A tyrosine on a helix of the target, a DUF1657 domain-containing protein from Bacillaceae, meets arginine, leucine and isoleucine side chains from a 94-residue minibinder. It lies toward one end of a helical site where leucines and isoleucines run alongside polar and charged residues. All structures and effects described here are predictions, and none comes from a binding experiment.

Target sequence: MNDEKLLLTYNLASLKMIRSHLHVYAMEAEDEVSKQSYHESMMKIDEIVYQINRAIKNENQHSRGMC

Starting binder sequence: MEELIREIKEVVKEAKEKVERGESIEEQQRKAEELKRRARKASKKEKREVLAEVALLILDFLSEVVKGLGKIGSRKELIEFLTMVVDYLTVLIQ

Predicted complex (target, then binder):
């Protein structure tokens, strides 16, 4: 099994856990600025998770080019 | 803990600039480990305050690093950096 794929998979799991904690913090926050900051952080995690999944998928495929 | 927040912001800014220039970020990694140690000692309330202030900044930078994973080059170094940042965030949410 590829060590890079294992590390990426570990990071995916950790990011999902962090996202869940941020969601709780957003629900518990009393001020709107903090609530918005937590929610924006959650959305950024979703973007990162997408990019990591793309990286794993590309690693499983043959090379398509140099770009 | 405004000092911790300020130091985190400075390390992330310096790392972003070095990555854009193609320079080594080993110094920033060492600084981040020291900041992680200090964050581990912080109270849960302080950790939440730090997260509210810097998490998006850290995650924005991480997003740029992860986009690099789809490119050629030193993927191992990028993955190690990703792991370090994720571990740091994990400390902050404890």
């Amino acid at each position: 099994m590829n060590d890079e794929k294992l590390l990426l998979t570990y990071n995916l799991a950790s990011l999902k856990m962090i996202r869940s904690h941020l969601h709780v913090y957003a629900m518990e926050a009393e001020d709107e600025v903090s609530k918005q900051s937590y929610h924006e952080s959650m959305m950024k995690i979703d973007e990162i998770v997408y990019q990591i999944n793309r990286a794993i998928k590309n690693e499983n495929q043959h090379s398509r080019g140099m770009c | 803990m405004e000092e911790l927040i300020r130091e985190i912001k400075e390390v992330v800014k310096e790392a972003k600039e070095k990555v854009e220039r193609g320079e080594s970020i080993e110094e920033q990694q060492r600084k981040a480990e020291e900041l992680k140690r200090r964050a581990r000692k912080a109270s849960k309330k302080e950790k939440r305050e730090v997260l509210a202030e810097v998490a998006l900044l850290i995650l924005d930078f991480l997003s740029e690093v992860v986009k690099g994973l789809g490119k050629i080059g030193s993927r191992k170094e990028l993955i190690e950096f990703l792991t370090m940042v994720v571990d740091y965030l994990t400390v902050l949410i404890q």

That tyrosine is Y25, and the binder reaches it from helices 3 and 4. Helix 3 goes on to follow the target from S37 to I52, while helix 4 covers the stretch from E4 to Y25. Each candidate carries one replacement in the binder and is compared with the working design, the best sequence up to that point.

The first candidate carries R75L on helix 4, where the arginine only grazes target residues E4, L8, A55 and E59. Predicted affinity rises, and the replacement enters the working design. The leucine rests against the target's E4, and elsewhere binder L51 gains contact with target Y38. Since the arginine forms no steady salt bridge with either glutamate, a compact nonpolar side chain probably makes better use of the space.

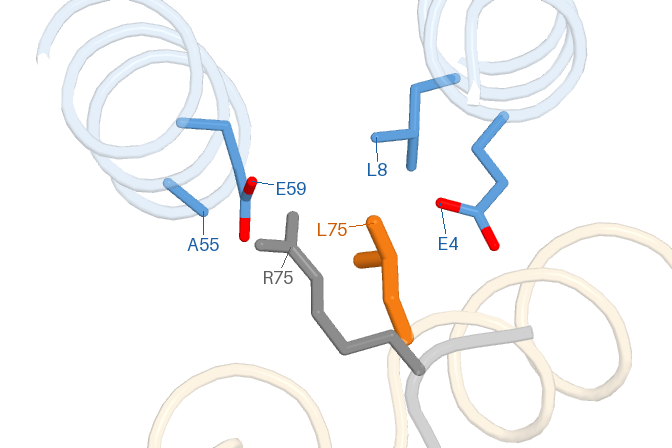
R75L near target E4, L8, A55 and E59, with the old side chain gray, the new one orange and target residues blue. Here and below, any dashes link polar atoms that lie close in one sampled model; the text counts only contacts that most of the models share.

On helix 3, L56K replaces a leucine that lies against target E40 and K44 and makes a backbone hydrogen bond to S41. The candidate ranks about the same and is set aside. Lysine keeps the E40 contact and the hydrogen bond but loses K44. Between an acidic and a basic neighbour, a positive charge may gain as much as it costs.

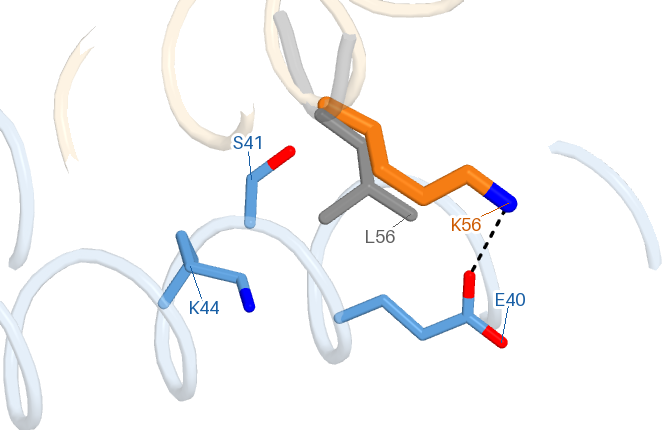
L56K beside target residues E40, S41 and K44.

T83S removes a methyl group from the helix 4 threonine that hydrogen-bonds to target N11. The predicted effect is neutral, so threonine stays. Serine makes the same bond, which suggests that the methyl group adds little here.

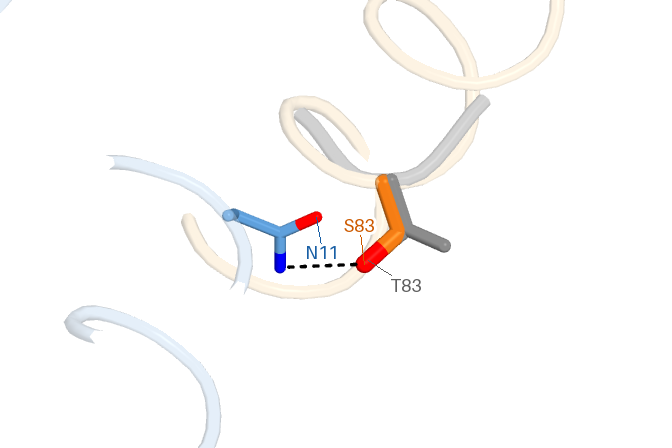
T83S with the target's N11.

Next door, L82N puts a polar amide in place of a leucine that contacts target N11 and I52. Predicted affinity is essentially unchanged, and the leucine is retained. Asparagine holds on to N11 but not I52, while binder V86 picks up target S14 and I18. These new contacts may offset the lost one.

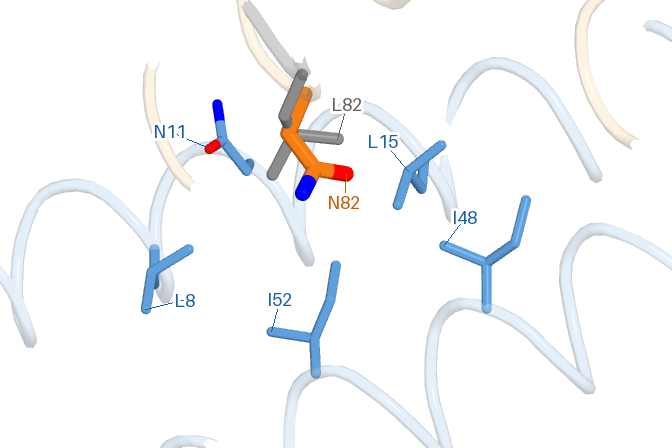
L82N among target residues L8, N11, L15, I48 and I52.

V66Y enlarges a helix 3 valine that sits against Q51 and I52 of the target. This candidate ranks lower and is dropped. The tyrosine still meets I52, but the Q51 contact is gone. A likely explanation is that the long, rigid ring fits poorly where a short branched side chain can touch both residues.

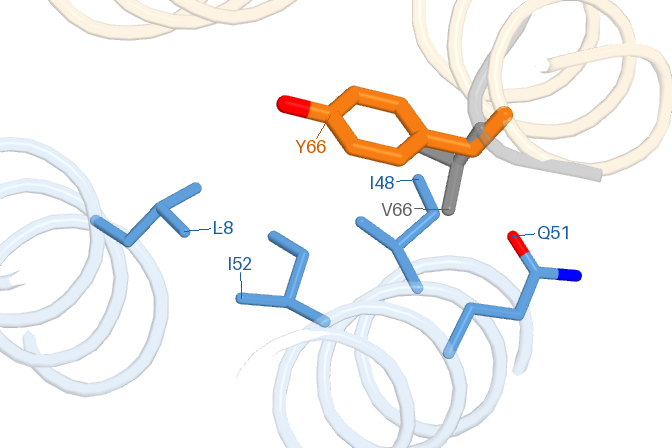
V66Y with target residues L8, I48, Q51 and I52.

In the working design, V86 on helix 4 touches target N11 and L15, and V86S makes it smaller and polar. The ranking hardly moves, so valine remains. Serine gives up the L15 contact and forms a hydrogen bond to N11, apparently an even exchange of nonpolar contact for a polar one.

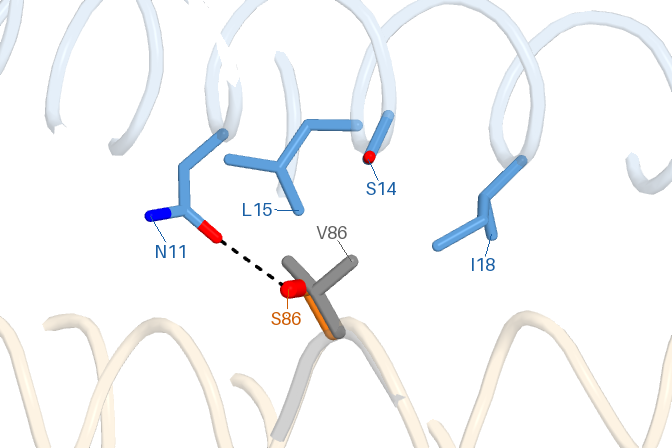
V86S near target residues N11, S14, L15 and I18.

Y88L exchanges an aromatic side chain for an aliphatic one at a helix 4 position that has no lasting contact with the target. Predicted affinity increases, and the working design now holds both R75L and Y88L. The leucine has no lasting target contact either, so its contacts do not explain the gain. Leucine favors helices and might improve the binder's own packing, but that is conjecture.

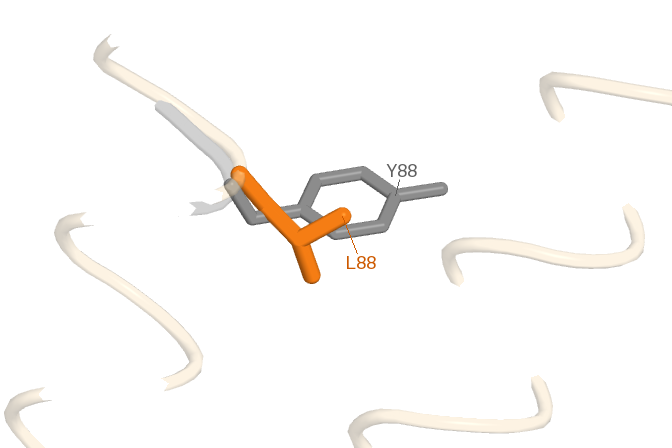
Y88L, with no target residue near enough to be drawn.

A55N introduces an amide on helix 3, where the binder's alanine just brushes target S41. The predicted effect is negative, and alanine is kept. Asparagine does form a hydrogen bond to S41, and binder S63 gains contact with target K44. However, binder R48 loses its backbone hydrogen bond to target Y38, and binder L51 parts from target L22 and Y38. The larger side chain seems to disturb the neighbouring fit, at a cost that its own bond does not repay.

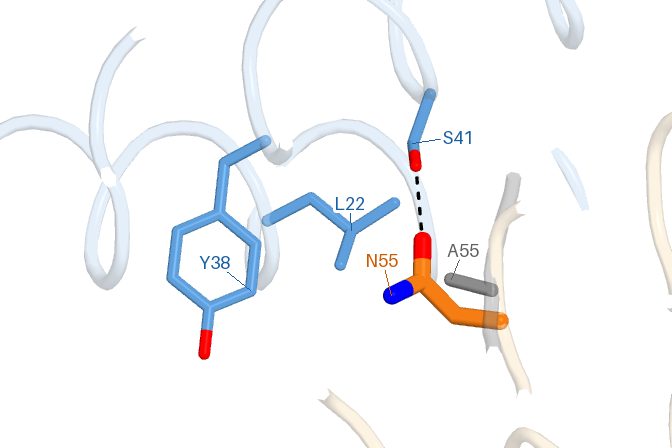
A55N alongside target residues L22, Y38 and S41.

R48T shortens the helix 3 arginine that lies along target Y25, forms a salt bridge with E28 and makes the backbone hydrogen bond to Y38. Predicted affinity falls, so the arginine stays. Threonine only skims the two tyrosines and has no charge to offer E28. Farther along, target K44 loses contact with binder L56 and gains it with S63. Both the length and the charge of arginine plausibly matter, although this replacement cannot separate them.

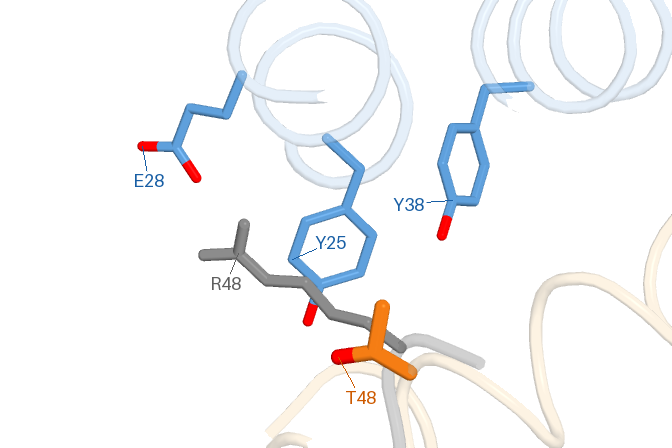
R48T with target residues Y25, E28 and Y38.

I79V trims one carbon from a helix 4 isoleucine that nestles against target E4, L7 and L8. The candidate ranks roughly level with the working design and is not adopted. Valine reaches the same residues, so a smaller branched side chain appears sufficient for this patch.

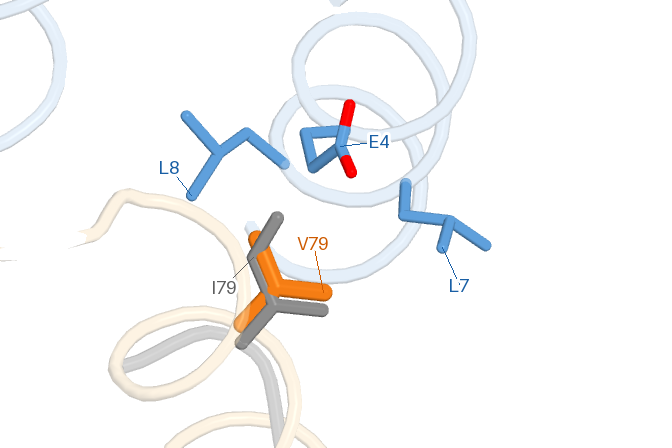
I79V beside target residues E4, L7 and L8.

D60E lengthens the helix 3 aspartate that forms a salt bridge with target K44. Predicted affinity holds steady, leaving the working design as it is. Glutamate lies against the lysine without forming the salt bridge. Either that contact compensates, or the ion pair is worth little to begin with.

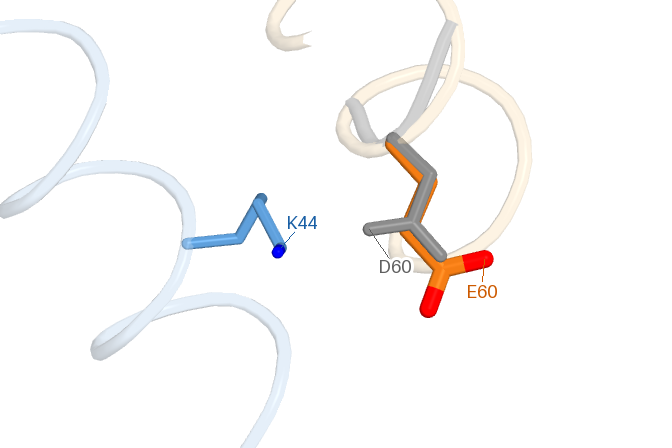
D60E with the target's K44.

At the same position, D60S removes the charge that pairs with target K44. The predicted effect is again neutral, and aspartate remains. Serine scarcely reaches the lysine, which now contacts binder S63. Together, the two replacements suggest that this salt bridge is dispensable, as ion pairs often are when water competes for both partners.

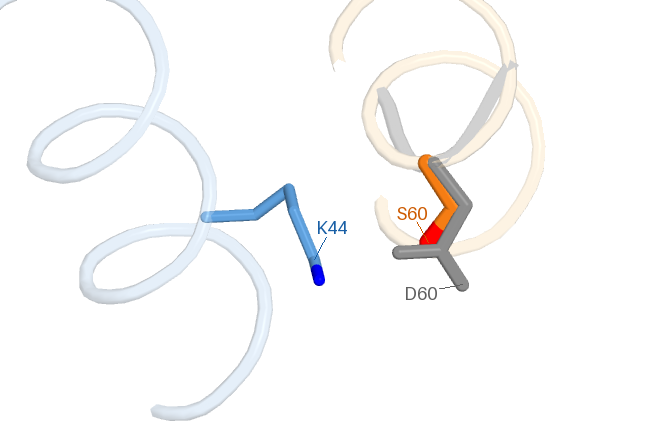
D60S with the target's K44.

One turn along helix 3, S63E places an acid where serine touches target I48. There is no appreciable change in rank, and serine is retained. Glutamate keeps the I48 contact, leans on target K44 and forms a salt bridge with it, but it also comes close to target E47. Repulsion from that like charge may cancel the attraction.

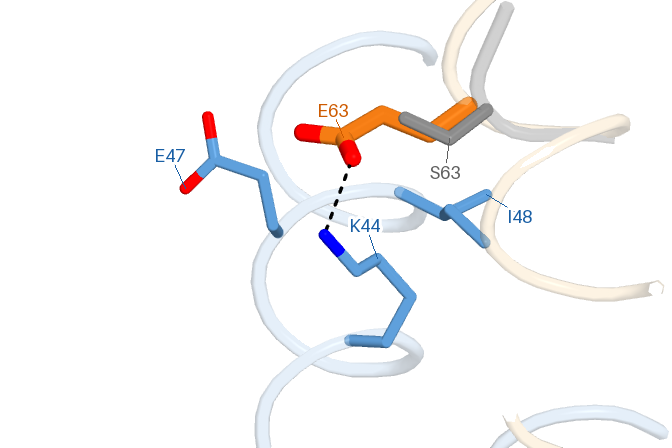
S63E near target residues K44, E47 and I48.

L78F puts an aromatic ring on helix 4, where leucine makes only glancing contact with target L8. Predicted affinity stays about where it was, so the replacement is not carried forward. Phenylalanine settles against target L8 and I52, and binder V86 gains contact with target N11. The contacts alone do not explain why this extra packing brings no benefit.

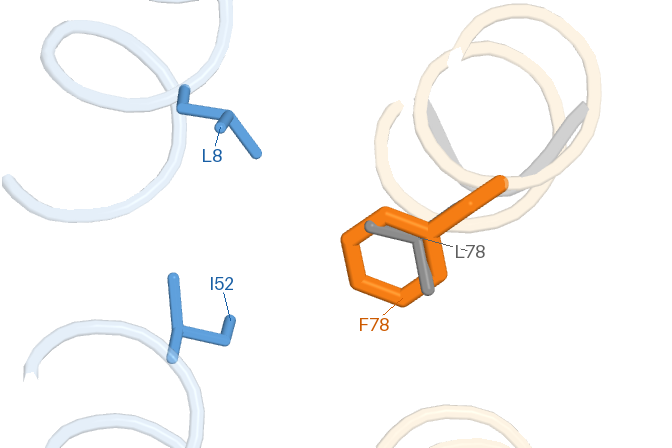
L78F with target residues L8 and I52.

L51D brings a carboxylate to helix 3, replacing a leucine that fits against target L22, Y25 and Y38. Predicted affinity decreases sharply, and the candidate is discarded. Aspartate makes no stable contact with the target. Binder R48 also loses its interactions with target Y25, E28 and Y38, although binder I93 gains contact with target L22. Burying a charge among these largely nonpolar side chains is probably so costly that this end of the interface rearranges.

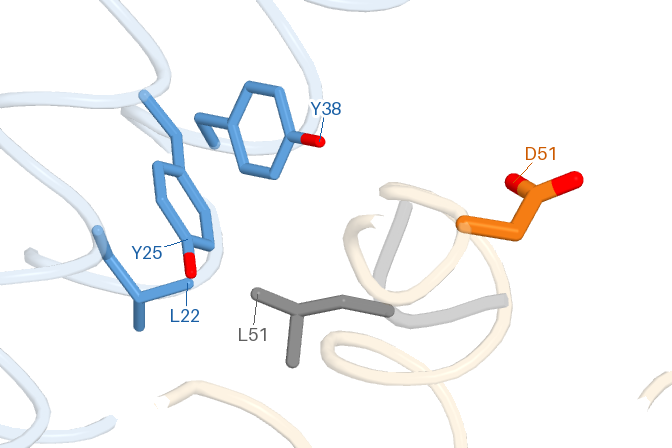
L51D among target residues L22, Y25 and Y38.

L59H substitutes an imidazole ring for the helix 3 leucine in contact with target S41, K44, I45 and I48. The candidate ranks far lower, and leucine stays. Histidine retains K44 and I48 but loses S41 and I45. Its flat, polar ring is likely a poor match, in both shape and chemistry, for a surface lined by isoleucines.

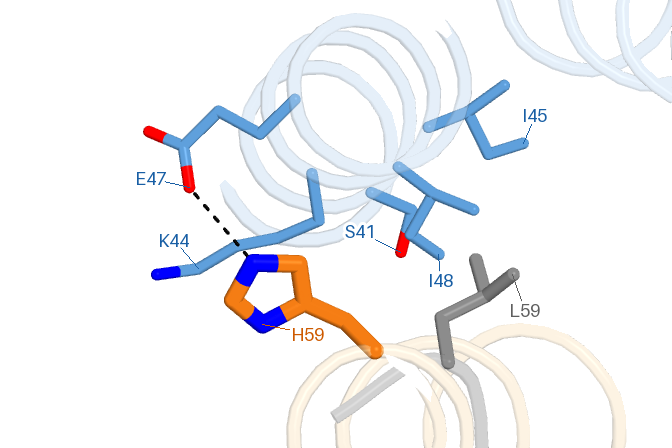
L59H with target residues S41, K44, I45, E47 and I48.

The best design overall carries R75L and Y88L. It ranks far higher than the starting binder, and its interface is predicted with confidence.

Final binder sequence: MEELIREIKEVVKEAKEKVERGESIEEQQRKAEELKRRARKASKKEKREVLAEVALLILDFLSEVVKGLGKIGSLKELIEFLTMVVDLLTVLIQ

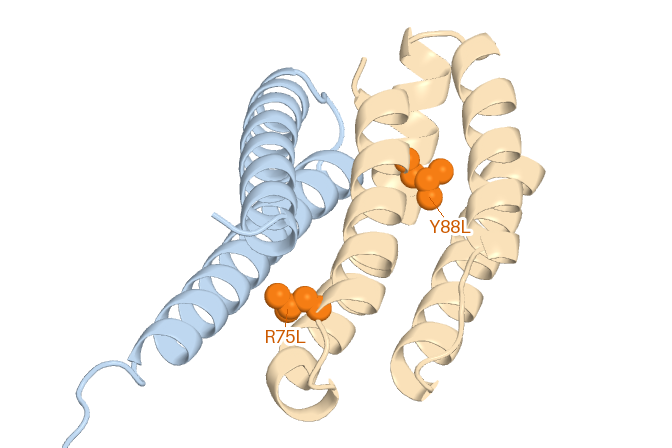
The whole final complex, with the target pale blue, the binder pale orange and the side chains changed by R75L and Y88L as orange spheres.

For this target, the predictions favor a binder whose helix 3 presents leucine at position 51, against target L22, Y25 and Y38, and at position 59, against target I45 and I48. The charged or polar replacements at these positions cause the largest predicted losses. Around them, the preferred binder residues are a long, positive arginine at 48 to reach target Y25 and E28, a small alanine at 55 and a compact valine at 66. Shortening the first or enlarging the other two is best avoided, even when a new hydrogen bond results.

On helix 4, the predictions favor leucine over arginine at 75, where it finally meets target E4 and L8, and leucine over tyrosine at 88, away from the interface. Binder L89 and I93 cover target I18, with I93 extending to H21 and Y25, but their importance is untested. Binder positions 56, 60, 63, 78, 79, 82, 83 and 86 tolerate the replacements tried without gaining from them. Overall, predicted affinity appears to depend more on preserving a close nonpolar fit than on adding hydrogen bonds or pairing a charge with the target's K44.